Engineer: The target is the ribosome assembly RNA-binding protein YhbY from Gammaproteobacteria: MELSERQKRYLRALGHRLQPVVRLGAAGASEAVVQELDRALAHHELLKVKVRAADRRQRDALLARLCEATGAALVLRIGHTALLYRPRPEDPRIKLPPP

The starting nanobody, numbered sequentially along its chain, is: QVQLQESGGGLVQPGGSLRLSCAASGSVDGIGSVGWYRQDPGKGRELVALITSSGDTYYAGSVKGRFTISRDNAKNTVYLEMSSLKPEDTAVYYCNALVRVSPRKRRFFWGQGTQVTVSS

Analyst: All structures and effects of sequence changes here come from computational predictions, not measurements.

Engineer: Give me a call on S33Y in the binder's CDR1: keep, cut, or indifferent?

Analyst: Cut; predicted binding worsens sharply. The binder's Ser33 lies against the target's helical Arg65, hydrogen-bonds to it, and makes a backbone hydrogen bond with target Glu68. With tyrosine, no reliable binding arrangement emerges, perhaps because the ring cannot fit so close to the helix.

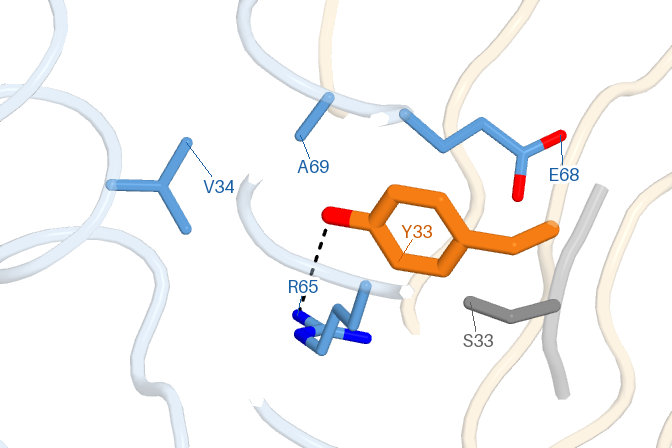
S33Y near target Arg65 and Glu68, with the old side chain gray, the new one orange and target residues blue. Throughout, dashed lines are the polar contacts of just the one model drawn; only those that persist from model to model count as bonds in the text.

Engineer: Predict the direction in which S53K, N96Q and F108Y together shift affinity.

Analyst: Downward; predicted affinity drops. In CDR2, Lys53 loses serine's hydrogen bond to target Glu68, although binder Ser33 gains one. In CDR3, Gln96 keeps the bonds to target Arg65, and Tyr108 keeps phenylalanine's packing partners. The contacts don't single out a cause.

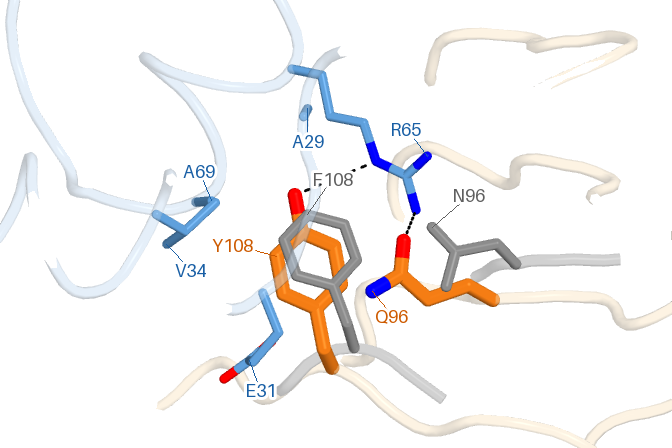
F108Y and N96Q beside target Glu31, Val34, Arg65 and Ala69.

Engineer: How does R106F in CDR3 look for binding?

Analyst: Unremarkable, with predicted binding about unchanged. Arginine rests against target Glu68, whereas phenylalanine only grazes it and Ala69. The binder's Ser33 and Phe108 gain hydrogen bonds, while Phe108 loses its packing with target Ala69. These shifts may cancel, and the parent sequence stays.

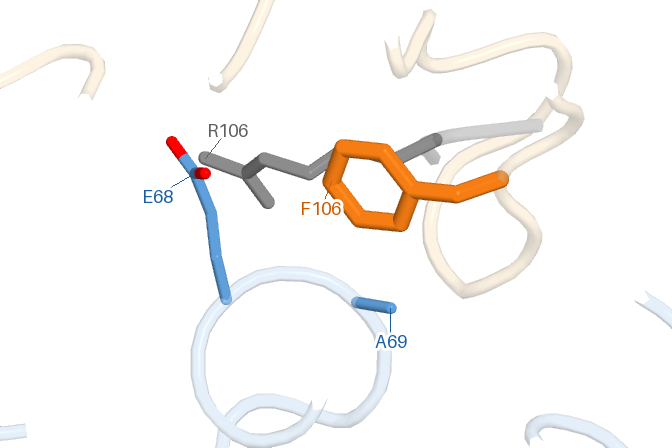
R106F beside target Glu68 and Ala69.

Engineer: Would the S53R variant be a stronger or a weaker candidate?

Analyst: Neither; it seems equivalent in the prediction and is not adopted. Serine's hydrogen bond to target Glu68 becomes a salt bridge. The charges match, but the cost of shedding water and immobilizing a long arginine may offset the attraction.

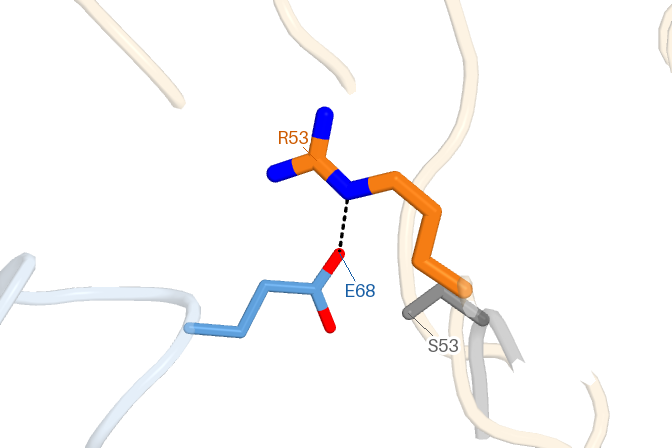
S53R beside target Glu68.

Engineer: How would you describe the impact of G32A, L50M and F108Y on binding?

Analyst: Negative, by prediction. Ala32 in CDR1 only brushes target Glu68, as glycine does, and Met50 in CDR2 covers target Ala61 and Arg65 like leucine. Binder Tyr108 adds packing with target Ala29 and meets Glu31 through a backbone hydrogen bond instead of packing. Binder Ser33 loses its packing against target Arg65, which might matter, but no change is isolated.

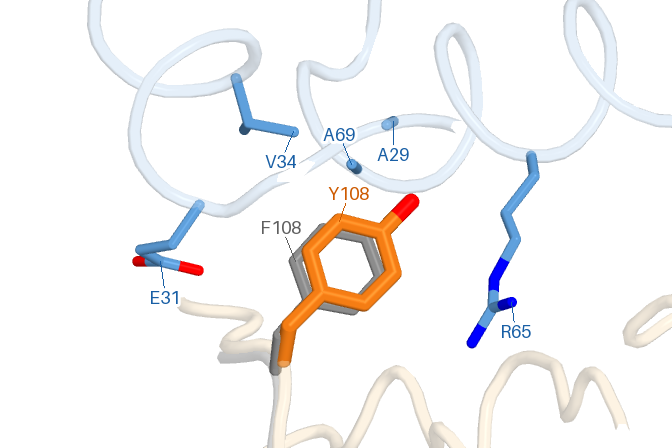
F108Y among target Ala29, Glu31, Val34, Arg65 and Ala69.

Engineer: Keep, cut, or indifferent on Y58L, A97L and L98D?

Analyst: Cut; predicted binding is far worse, with no dependable complex. In the parent sequence, CDR2's Tyr58 lies against target Arg57 and Gln58, hydrogen-bonding to the latter. In CDR3, Ala97 skims target Arg65 and Leu98 covers target Glu68 and Ala69. Aspartate could repel that glutamate, though either new leucine may also hurt.

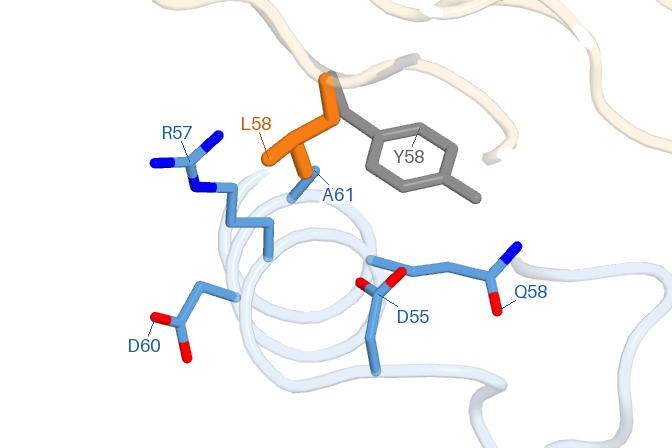
Y58L laid onto the parent's pose, near target Arg57, Gln58 and Ala61.

Engineer: In which direction does L98Y alone shift affinity?

Analyst: Downward; affinity is expected to drop. Tyrosine retains leucine's contact with target Ala69 but loses the one with Glu68. In this parent sequence, a smaller aliphatic side chain seems to fit the helix surface better.

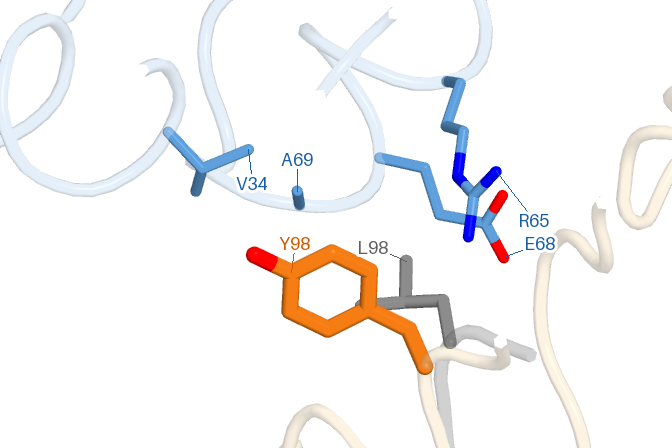
L98Y near target Val34, Arg65, Glu68 and Ala69.

Engineer: How do G32H, Y58K and N96D look for binding?

Analyst: Very poor; modelled binding deteriorates greatly, leaving no trustworthy placement. Lysine replaces an aromatic contact with a positive charge near target Arg57. Histidine adds bulk to CDR1, and aspartate alters a hydrogen-bonding partner of target Arg65. Any of these could contribute.

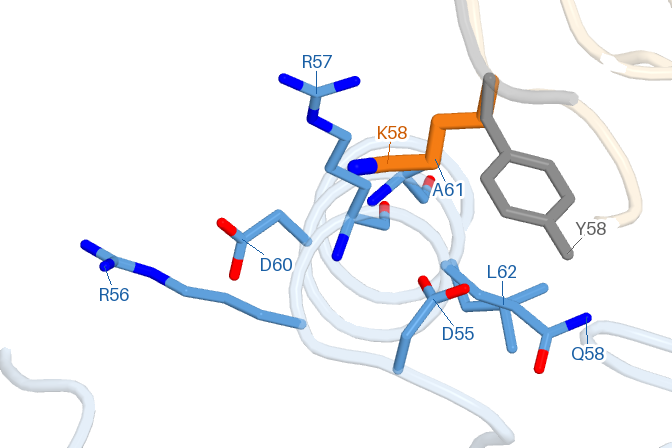
Y58K laid onto the parent's pose, near target Arg57, Gln58 and Ala61.

Engineer: Would F108E make a stronger or a weaker candidate?

Analyst: Weaker, the prediction suggests. Phenylalanine spans target Glu31, Val34, Arg65 and Ala69, across two helices. Glutamate trades that for a salt bridge to Arg65. The binder shifts, gaining contacts through its Tyr58 and Trp110 but losing Ser33's packing on target Arg65. Here, a charge pair apparently cannot replace broad nonpolar coverage.

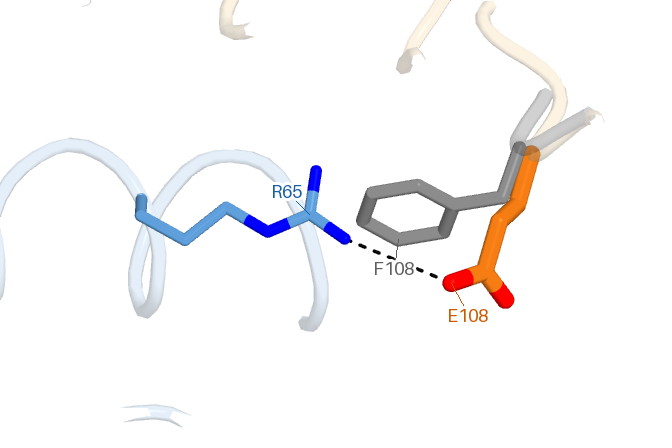
F108E beside target Arg65, with the old binder laid onto the new pose.

Engineer: How would you describe the impact of Y59N in CDR2?

Analyst: Negligible, according to the prediction. Neither tyrosine nor asparagine makes lasting contact with the target, which probably explains it. The parent sequence is retained.

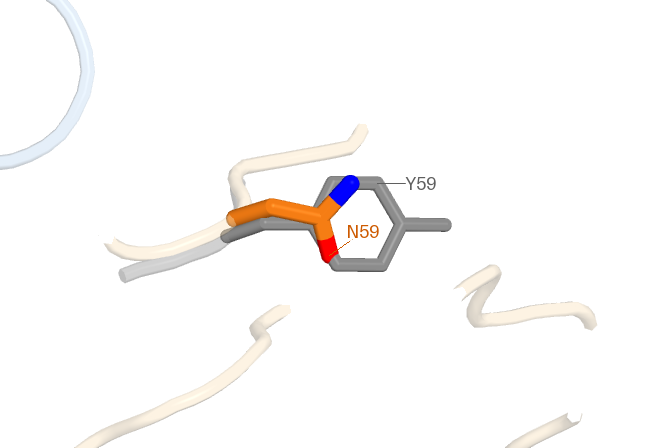
Y59N, with no target residue close enough to be drawn.

Engineer: Give me a call on S33H, L50W and L98D.

Analyst: Cut; predicted binding worsens severely, and no convincing complex forms. Histidine and tryptophan put rings where the binder's smaller Ser33 and Leu50 meet target Arg65, while aspartate brings negative charge toward target Glu68. Crowding and repulsion are both plausible, but this trial cannot separate them.

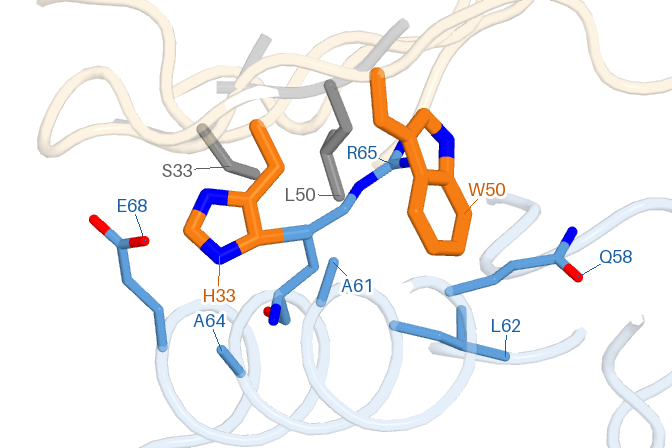
L50W and S33H near target Ala61, Arg65 and Glu68.

Engineer: Predict which way Y58N, N96Q and L98V shift affinity.

Analyst: Neither direction; computed affinity is about unchanged, so the parent sequence stands. Binder Asn58 hydrogen-bonds to target Arg57 but gives up Gln58. Binder Gln96 still holds target Arg65 and adds a bond to the backbone of target Ala29, while valine preserves leucine's packing. As the binder repositions, its Leu50 leaves target Ala61 and its Ser53 releases target Glu68, possibly offsetting the gains.

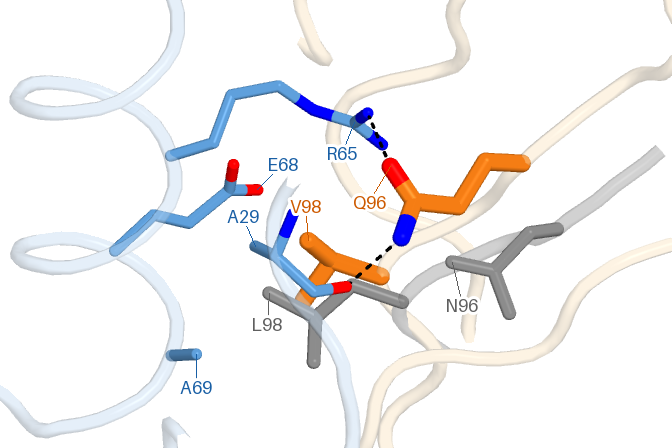
L98V and N96Q near target Ala29, Arg65, Glu68 and Ala69.

Engineer: How does T52L in CDR2 look for binding?

Analyst: Promising: predicted binding improves. Threonine hardly reaches target Ala64, whereas leucine settles against it, and binder Ser33 gains a backbone hydrogen bond with target Arg65. A longer, nonpolar side chain probably suits alanine's exposed methyl group. T52L enters the parent sequence.

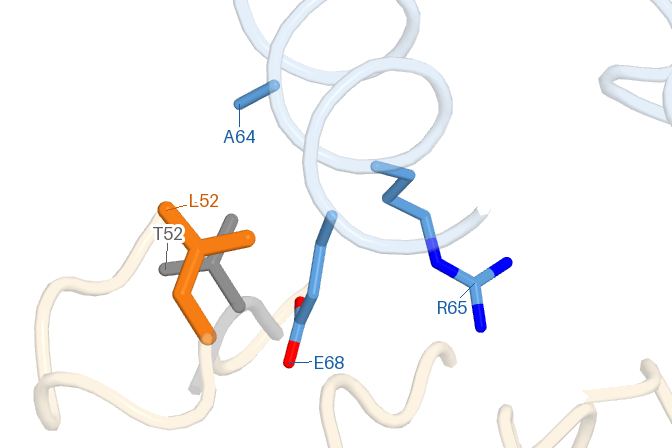
T52L beside target Ala64, Arg65 and Glu68.

Engineer: Would adding G35L, L98F and F108Y give a stronger or a weaker candidate?

Analyst: Weaker, it seems from the prediction. Leu35 in CDR1 presses on target Arg65, which glycine scarcely meets. Binder Phe98 leaves target Glu68 to cover Val34, Arg65 and Ala69. Binder Tyr108 vacates that patch for target Ser30 and Glu31, hydrogen-bonding to the backbone of Ala29. The rings may compete for space, and binder Arg107 also loses a salt bridge to target Glu31.

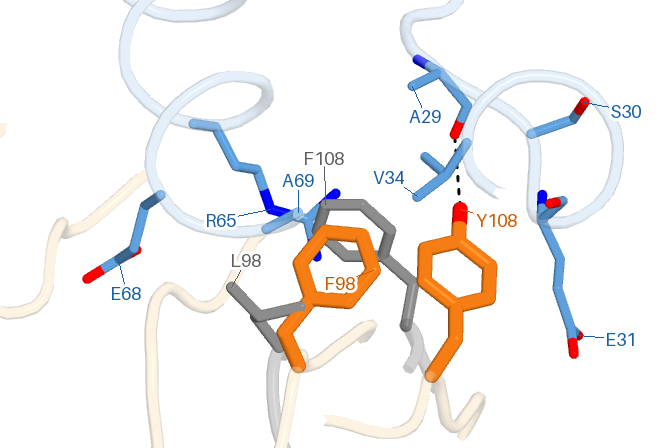
F108Y and L98F near target Ala29, Ser30, Glu31, Val34 and Arg65.

Engineer: What is the impact of L50F, L98Y and F108I on binding?

Analyst: Negative, as modelled. Binder Phe50 adds target Leu62 to its contacts. Binder Tyr98 takes the target's Val34, Arg65 and Ala69 patch, leaving the new isoleucine with only target Glu31. The binder moves, and its Ser33 and Asn96 lose backbone hydrogen bonds with target Arg65. Those losses may outweigh the added packing.

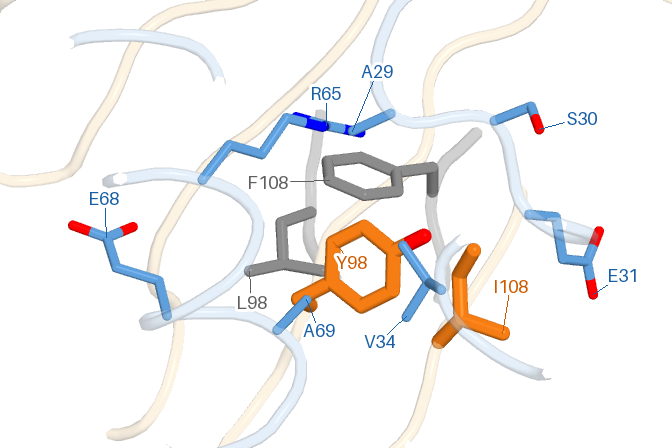
L98Y and F108I near target Glu31, Val34, Arg65 and Ala69.

Engineer: Your call on S53N, Y59N and F108E: keep, cut, or indifferent?

Analyst: Keep; predicted binding improves, and all three join the parent sequence. Binder Asn53 replaces serine's hydrogen bond to target Glu68 with a backbone bond and packing, and the binder's Leu52 and Ser54 also engage that glutamate. Binder Asn59 gains a backbone bond with target Arg57. In CDR3, Glu108 rests only on target Ser30, and Leu98 loses its packing.

Closer CDR2 contact may compensate for the looser CDR3. Alone in the earlier parent sequence, F108E is unfavorable and Y59N neutral, so context seems to matter and no single change earns the credit.

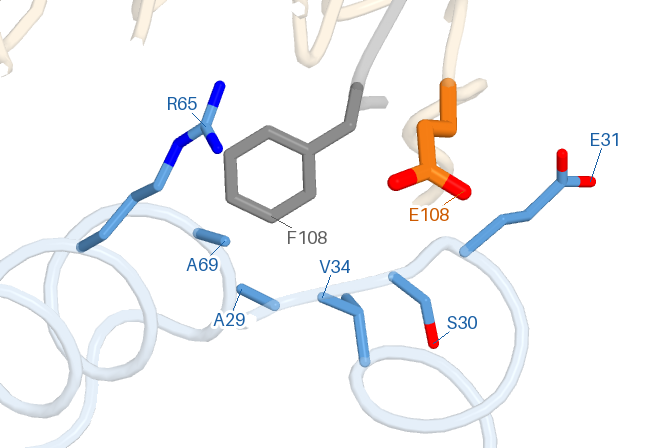
F108E near target Ser30, Glu31, Val34 and Arg65.

Engineer: Predict the direction in which V34Y, L98Y and R106F in the binder shift affinity.

Analyst: Upward; predicted affinity rises, and all three are carried forward. Tyr34 in CDR1, like valine, only grazes target Arg65. Binder Tyr98 turns leucine's glancing contacts into packing on target Val34, Arg65 and Ala69, plus a hydrogen bond to the backbone of Ala29. Binder Phe106 gives up arginine's hydrogen bond to target Ala69 but covers Glu31, Val34 and Ala69, with a backbone bond to Gln35.

Elsewhere, framework Tyr37 hydrogen-bonds to target Arg65, and binder Arg100 forms a salt bridge with target Asp38. Tyrosine may now suit position 98 because binder Phe108 is gone, but the unfavorable trial containing L98Y and F108I suggests that room alone is no guarantee.

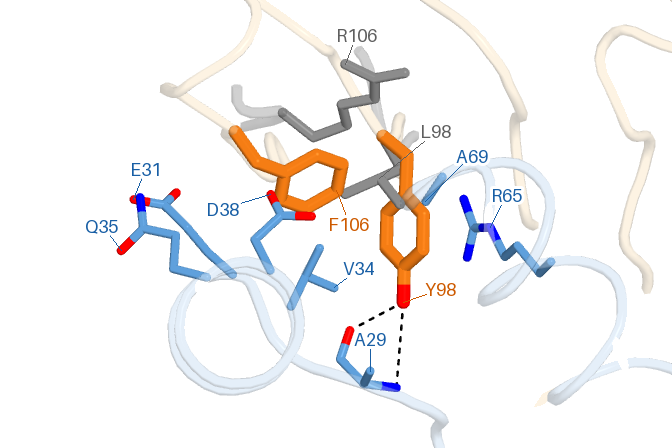
R106F and L98Y among target Ala29, Glu31, Val34, Gln35, Arg65 and Ala69.

Engineer: Which design comes out best overall?

Analyst: The one carrying V34Y, T52L, S53N, Y59N, L98Y, R106F and F108E, with a confidently modelled interface and far better predicted binding than the start: QVQLQESGGGLVQPGGSLRLSCAASGSVDGIGSYGWYRQDPGKGRELVALILNSGDTYNAGSVKGRFTISRDNAKNTVYLEMSSLKPEDTAVYYCNAYVRVSPRKFREFWGQGTQVTVSS

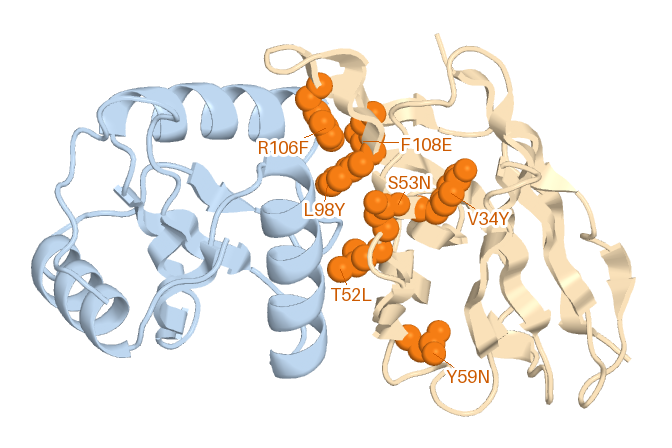
The final complex, with the target pale blue, the binder pale orange and side chains that differ from the start as orange spheres.

Engineer: What does this target want from a binder?

Analyst: The predictions favor surrounding target Arg65 with hydrogen-bonding partners, here the binder's small Ser33, Asn96 and Tyr37. Along the same helix, they favor aliphatic side chains at binder positions 50 and 52, covering target Ala61 and Ala64. T52L is the only improvement isolated to one change. Backbone bonds link binder positions 53 and 54 to target Glu68, and position 59 to target Arg57, where binder Tyr58 also packs.

The target's Val34 and Ala69 patch appears to prefer aromatic cover, from either binder Phe108 or the pair Tyr98 and Phe106. Nearby, the binder's positive Arg100 and Arg107 complement target Asp38 and Glu31.

The predictions argue against bulk at binder position 33, against stripping that patch without gains elsewhere, and against rings at both 98 and 108. Aspartate at 98 and tyrosine at 108 also warrant caution, although both appear only alongside other changes.